The target is an HMG box domain-containing protein from Acrobeloides nanus.

Target sequence: MVRVKFVATNKNDSSTPGTSQLKLISKKPLPPKGAYKYWYDEHYKENFQHAQMIRKTKDNWDAYFAKRCQHLYERLKPEEKAKYKKLAEDDMARFLKEHAAFQKEQEQKEQDITNTEKNE

Starting minibinder sequence: VSSDESELDEDDWMLTEEELAEMYKSFEEEFEEMLKMMKLLEELEQKGPGSPAQKELAAALMQYLDDMMEEFQKNMQFYMEQLELAEKRRRKQQ

Backbone model:
């Protein structure tokens, strides 16, 4: 972490002080998160504890737990699924907006880099 | 040689007819969501440029669509299994 710390830094941290500091520009937005992942992460601890109460040990615990979580998700009532579908829709909108901004920053950075090369 | 991997939660696995009807109705919504994502991907392909940012966008949306399709397939499989359980229960009551 120490030497990569200015990967996200900002102006004036690099060897080219007049250019963007901009490892920030190389930062991609996080991918969109789906409805099942929102539900799974929110209920992970509870689901894990309940699964342990029913089945204390198992040879394939990871497969058992994954299958049980999938069944629990599939049993959700429509209004509960709608909550997580809404979260997923909002996160997709976040991703598309951030990606559009990321793309504009990449285009602006290419322009800035080009201008810097011309001044050399 | 089966051991005690028994169906600990057989009743916990079985949905009522009302729950099944609700699940069936949700499939249309899930399918529409997948269609919207497919249309987004088609639009990106038609714009065509291969800038690195656009390639990353397409890859992220493709992964998201793959996840949606996988979840849809698992939900459909579970639904089909539930229909089989309901049929078996009806035959026992004959």
């Amino acid at each position: 972490m120490v030497r990569v710390k200015f990967v996200a830094t900002n102006k004036n941290d690099s060897s080219t002080p007049g250019t963007s500091q901009l490892k920030l520009i190389s930062k991609k937005p996080l991918p969109p998160k789906g409805a099942y992942k929102y539900w799974y992460d929110e209920h992970y601890k509870e689901n894990f504890q309940h699964a342990q109460m029913i089945r204390k040990t198992k040879d394939n615990w990871d497969a058992y737990f994954a299958k049980r979580c999938q069944h629990l998700y599939e049993r959700l009532k429509p209004e509960e699924k709608a909550k997580y579908k809404k979260l997923a829709e909002d996160d997709m909108a976040r991703f598309l907006k951030e990606h559009a901004a990321f793309q504009k920053e990449q285009e602006q950075k290419e322009q800035d880099i080009t201008n810097t090369e011309k001044n050399e | 040689v089966s051991s005690d991997e028994s169906e600990l939660d057989e009743d916990d696995w079985m949905l009522t007819e009302e729950e099944l009807a609700e699940m069936y109705k949700s499939f249309e919504e899930e399918f529409e969501e997948m269609l919207k994502m497919m249309k987004l991907l088609e639009e990106l392909e038609q714009k065509g440029p291969g800038s690195p940012a656009q390639k990353e966008l397409a890859a992220a949306l493709m992964q998201y669509l793959d996840d949606m399709m996988e979840e849809f397939q698992k939900n459909m499989q579970f639904y089909m299994e539930q229909l089989e359980l309901a049929e078996k229960r009806r035959r026992k009551q004959q």

All structures here are computer models, and every effect on binding is predicted from them rather than measured.

## Mutant 1: E56R

Problem: Glu56, in binder helix 2, rests against the target's Lys28 and forms a salt bridge with it. What does E56R do?

Solution: The mutant is predicted to bind far more weakly than the starting design, our first reference. It cannot be placed reliably on the target, probably because arginine turns an attraction to Lys28 into repulsion.

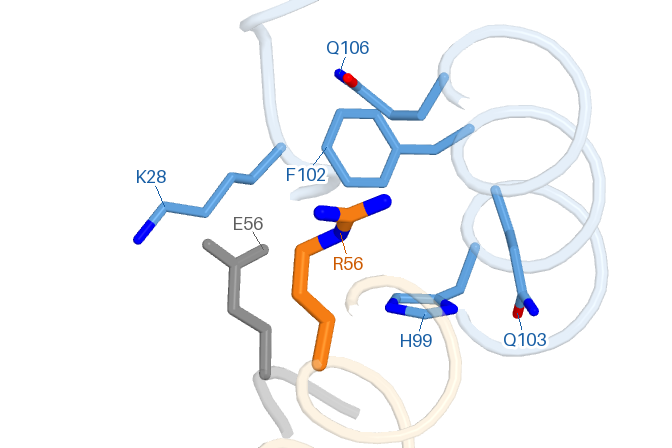
E56R overlaid on the reference pose near target Lys28, with the old side chain gray, the new one orange and target residues blue. Throughout, dashed lines are the polar contacts of just the one model drawn; the text goes by what most predictions agree on, which may be fewer bonds.

## Mutant 2: L57F

Problem: Next along helix 2, Leu57 lies against the target's Phe95 and His99. How does L57F fare?

Solution: The predicted loss is large, and no dependable binding mode emerges. The rigid ring may be too bulky for the space leucine fills.

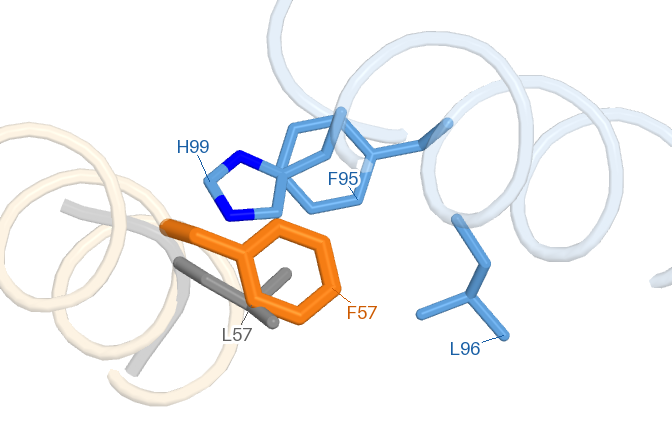
L57F beside target Phe95, Leu96 and His99.

## Mutant 3: D12E, E22D, Y64Q

Problem: Binder loop residue Asp12 makes a salt bridge to target Arg68 and a backbone hydrogen bond with Arg75. Glu22 (helix 1) grazes target Pro78, and Tyr64 (helix 2) contacts target Pro32, Gly34 and Met92. What follows from D12E, E22D and Y64Q together?

Solution: The combination is computed to be strongly unfavorable, leaving the complex uncertain. Losing the tyrosine ring is a plausible cause, but this mutant cannot separate the mutations.

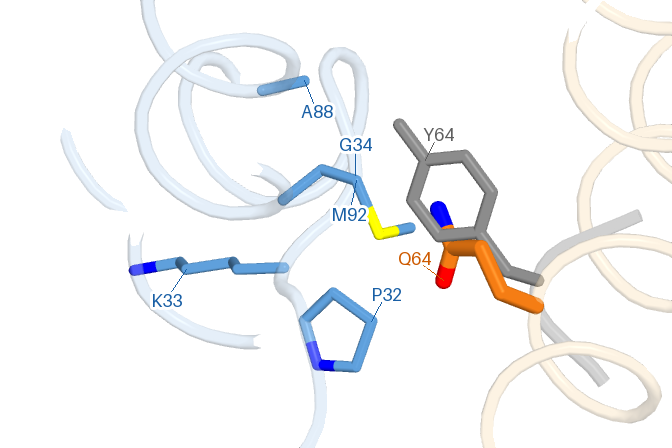
Y64Q near target Pro32, Gly34 and Met92.

## Mutant 4: K74T

Problem: Lys74 of binder helix 2 leans on the target's Gln70. Does K74T matter?

Solution: Predicted binding is essentially unchanged, and the reference keeps lysine. Threonine still reaches Gln70, suggesting that this contact needs neither length nor charge.

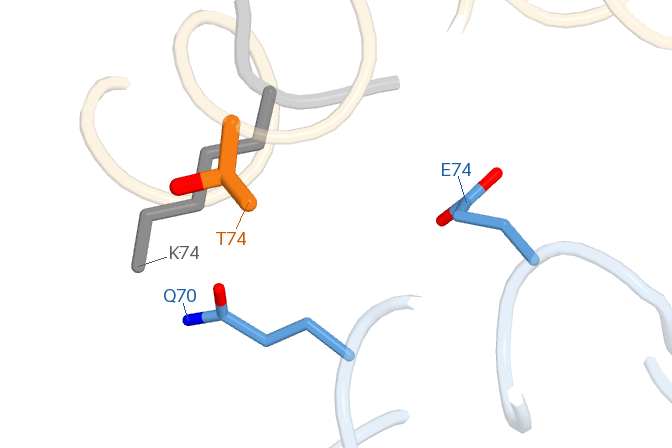
K74T with target Gln70 and Glu74.

## Mutant 5: Q54F

Problem: Gln54, in binder helix 2, only brushes the target's Gln103. What is the effect of Q54F?

Solution: The predicted effect is strongly negative, with no trustworthy placement. So light a contact does not explain a loss this large.

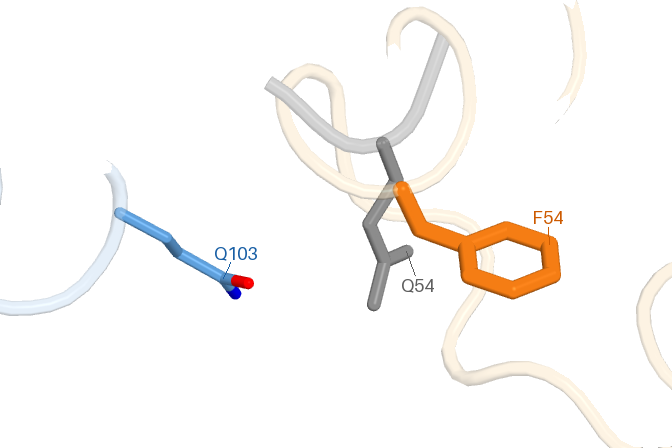
Q54F next to target Gln103.

## Mutant 6: S26E

Problem: Ser26, in binder helix 1, sits just within reach of the target's Lys81 and Lys85. What happens with S26E?

Solution: The computed effect is about neutral, so serine stays. Glu26 forms a salt bridge with Lys81 but also approaches the target's acidic Glu74, and these effects may cancel. Elsewhere, target Gln70 trades its contact with binder Lys74 for a hydrogen bond with binder Asn75.

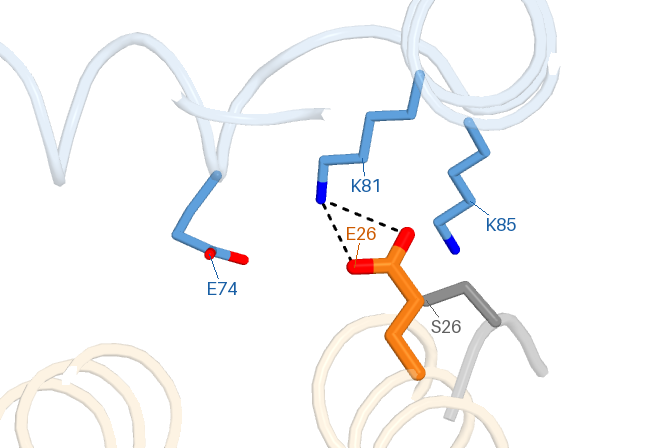
S26E among target Glu74, Lys81 and Lys85.

## Mutant 7: L61F

Problem: Leu61 of binder helix 2 nestles against the target's Met92 and Phe95. How does L61F compare?

Solution: Much weaker binding is predicted, without a clear bound arrangement. Phenylalanine is also hydrophobic, so size or shape is the likely difficulty.

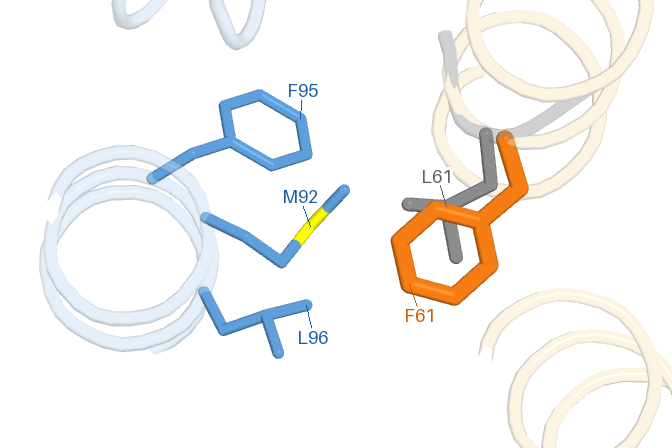
L61F overlaid on the reference pose by target Met92 and Phe95.

## Mutant 8: L61S

Problem: L61S instead puts a small polar side chain opposite target Met92 and Phe95. What do you expect?

Solution: This too brings a large predicted loss and an unresolved interface. Serine presumably gives up the hydrophobic contact, so the site seems to need both leucine's nonpolar character and its fit.

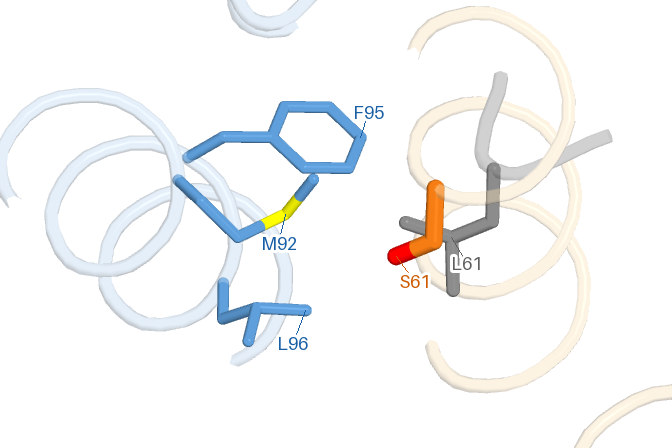
L61S overlaid on the reference pose by target Met92 and Phe95.

## Mutant 9: Y64N

Problem: Binder Tyr64 covers the target's Pro32, Gly34 and Met92. What does Y64N do alone?

Solution: It is computed to be highly unfavorable, and its contacts cannot be assigned. A small amide probably cannot replace the broad ring, which also fits the earlier mutant containing Y64Q.

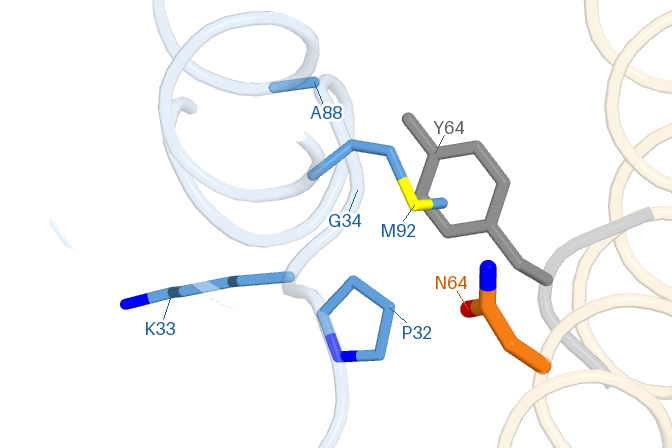
Y64N facing target Pro32, Gly34 and Met92.

## Mutant 10: E56T

Problem: E56T swaps the binder's salt-bridge partner for target Lys28 with an uncharged residue. How does predicted binding respond?

Solution: It becomes far weaker, and the modelled complex is unreliable. Taken with E56R, this suggests that the negative charge itself matters.

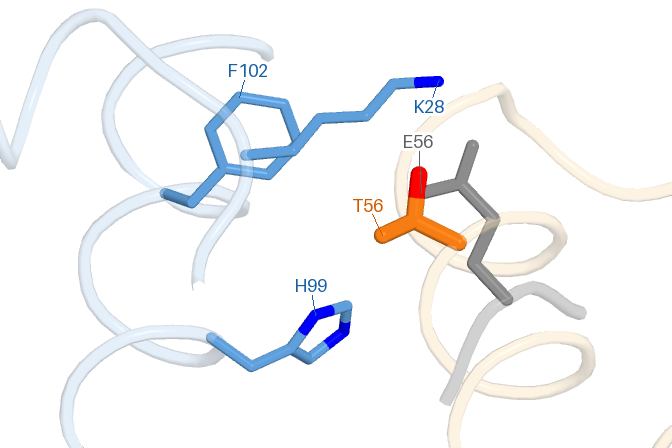
E56T near target Lys28, His99 and Phe102.

## Mutant 11: Q54T, L57S, F78Q

Problem: Along binder helix 2, Gln54 skims target Gln103, Leu57 meets target Phe95 and His99, and Phe78 rests on target His71. What comes of Q54T, L57S and F78Q?

Solution: A large loss is predicted, with no settled orientation. Making two hydrophobic contact residues polar could account for it, though each mutation's share is unknown.

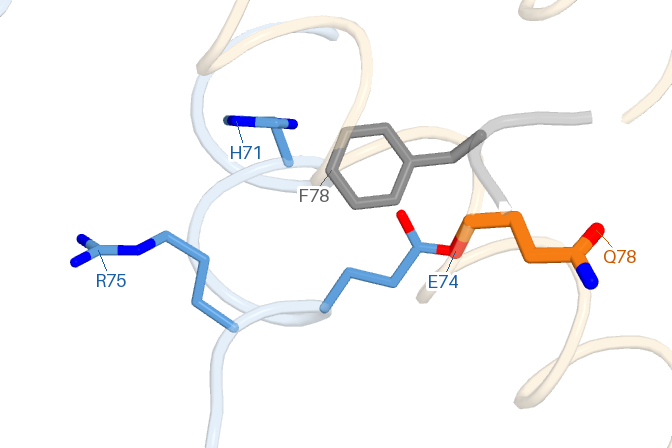
F78Q with target His71, Glu74 and Arg75.

## Mutant 12: L8G, E22K, E33L

Problem: Binder loop residue Leu8 touches target Ile54. In helix 1, Glu22 grazes target Pro78, and Glu33 lies near the like-charged target Glu89. How do L8G, E22K and E33L fare together?

Solution: The predicted effect is negative, and the binder's placement is doubtful. Any relief of repulsion at position 33 may be outweighed by losing Leu8 or reversing the charge at 22.

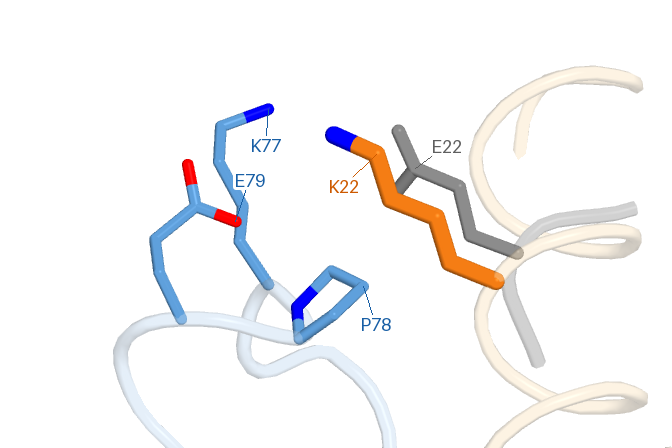
E22K overlaid on the reference pose near target Lys77, Pro78 and Glu79.

## Mutant 13: L57M

Problem: L57M replaces the binder leucine against target Phe95 and His99 with a flexible side chain of similar size. What is the result?

Solution: The mutant is predicted to bind more weakly, though the loss is smaller than with L57F. Its contacts are uncertain, but leucine's branched shape appears to suit this site. The starting design remains the reference.

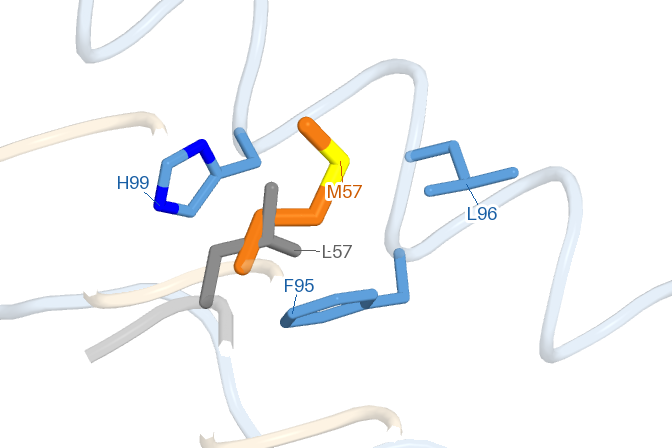
L57M beside target Phe95, Leu96 and His99.

## Mutant 14: A53Y

Problem: Ala53, early in binder helix 2, makes a backbone hydrogen bond with target His99 and touches Phe102 and Gln103. What does A53Y do?

Solution: The mutant is predicted to bind more tightly and becomes the reference. Tyr53 keeps those contacts, extends to target Gln106, Glu107 and Glu110, and hydrogen-bonds to Glu110. Covering more of this target helix likely outweighs the loss of binder Asp12's backbone hydrogen bond with target Arg75.

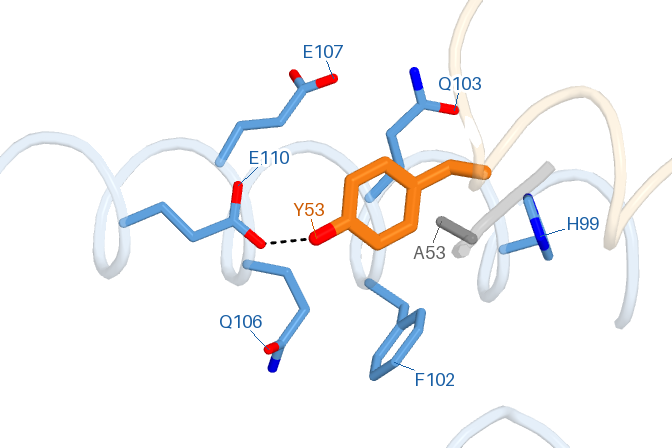
A53Y along target His99, Phe102, Gln103, Gln106, Glu107 and Glu110.

## Mutant 15: E33R, A60G, E71M

Problem: Binder Glu33 sits near target Glu89. In helix 2, Ala60 contacts target Phe95, while Glu71 now only brushes target Gln70 and Tyr73. What follows from E33R, A60G and E71M?

Solution: The set is computed to be unfavorable, gives no reliable complex and is dropped. Glycine may loosen the helix and forfeit the Phe95 contact, but no mutation is isolated here.

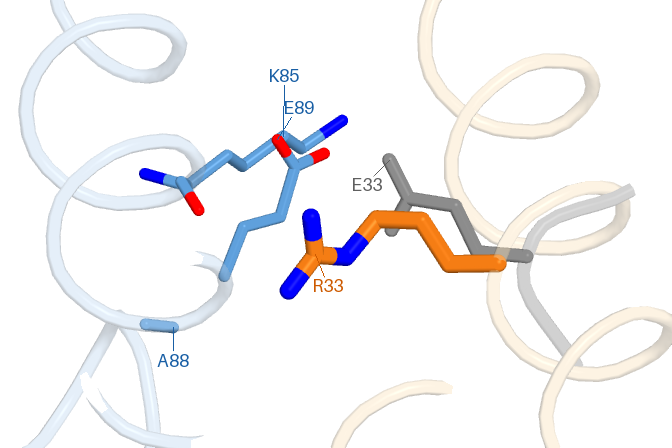
E33R overlaid on the reference pose near target Lys85, Ala88 and Glu89.

## Mutant 16: E71Q

Problem: E71Q removes the charge of binder Glu71, at the fringe of target Gln70 and Tyr73, while keeping its shape. How does it compare?

Solution: It yields a predicted gain and joins A53Y in the reference. Gln71 lies against target Tyr36, as Glu71 did in the starting design. A neutral amide may sit more comfortably by that ring than a carboxylate.

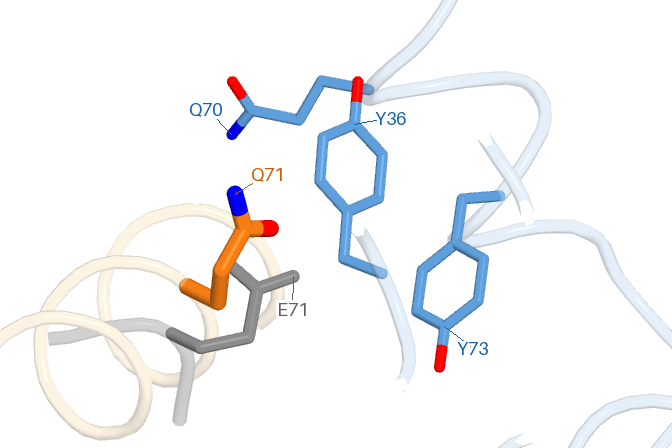
E71Q among target Tyr36, Gln70 and Tyr73.

## Mutant 17: G48S, E56D, N75A

Problem: Binder loop residue Gly48 has no consistent target contact. In helix 2, Glu56 pairs with target Lys28, and Asn75 leans on target Glu74. What do G48S, E56D and N75A do?

Solution: The predicted effect is positive, and all three are kept. The shorter Asp56 retains the salt bridge without lying against Lys28, consistent with charge being what matters. Ala75 hardly reaches Glu74, and Ser48 still has no regular partner.

The binder also shifts. Its Trp13 gains a contact with target Leu72 and a backbone hydrogen bond with Arg75, and its Glu30 replaces Glu29 in a salt bridge to target Lys85. This repositioning may underlie the gain, which cannot be credited to any one mutation.

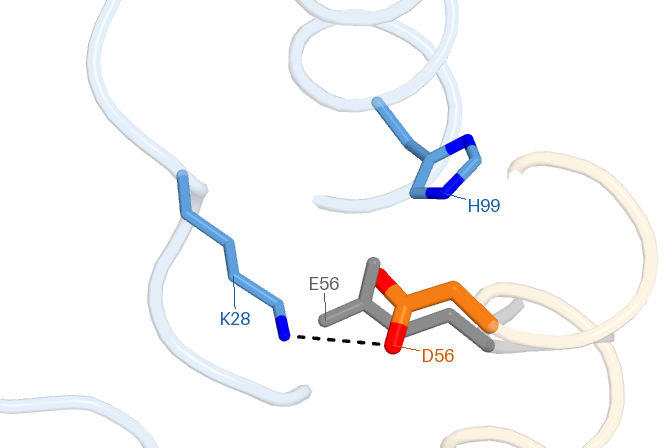
E56D near target Lys28 and His99.

## What the predictions favor

The best design is mutant 17, carrying G48S, A53Y, E56D, E71Q and N75A. Its interface is modelled with confidence, and it is predicted to bind far more tightly than the starting design.

Final sequence: VSSDESELDEDDWMLTEEELAEMYKSFEEEFEEMLKMMKLLEELEQKSPGSPYQKDLAAALMQYLDDMMEQFQKAMQFYMEQLELAEKRRRKQQ

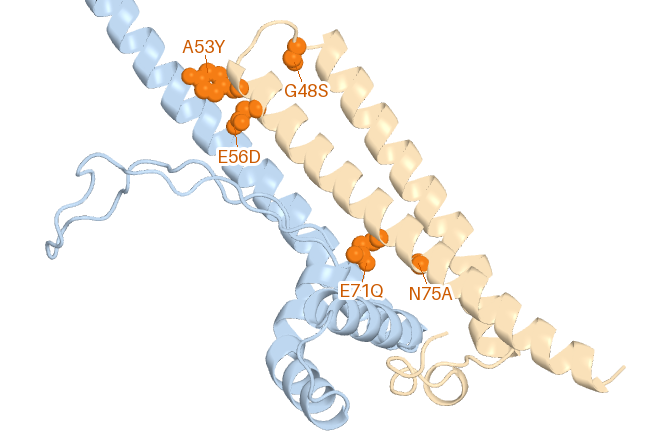
The final complex, with the target pale blue, the binder pale orange and side chains that differ from the start as orange spheres.

Binder helix 2 carries most of the modelled interface. The predictions favor leucines at 57 and 61 against the target's Met92, Phe95 and His99, tyrosine at 64 over its Pro32 and Gly34, and an acidic residue at 56 for its Lys28. They also favor tyrosine at 53, reaching toward target Glu110, and neutral glutamine at 71 beside target Tyr36. Binder positions 26 and 74 tolerate the mutations tried.

The predictions argue against removing or reversing the charge at 56, reshaping either leucine, replacing Tyr64 with a small amide, or putting phenylalanine at 54. Keeping binder Ala60 and Phe78 also looks prudent, although both are tested only alongside other mutations.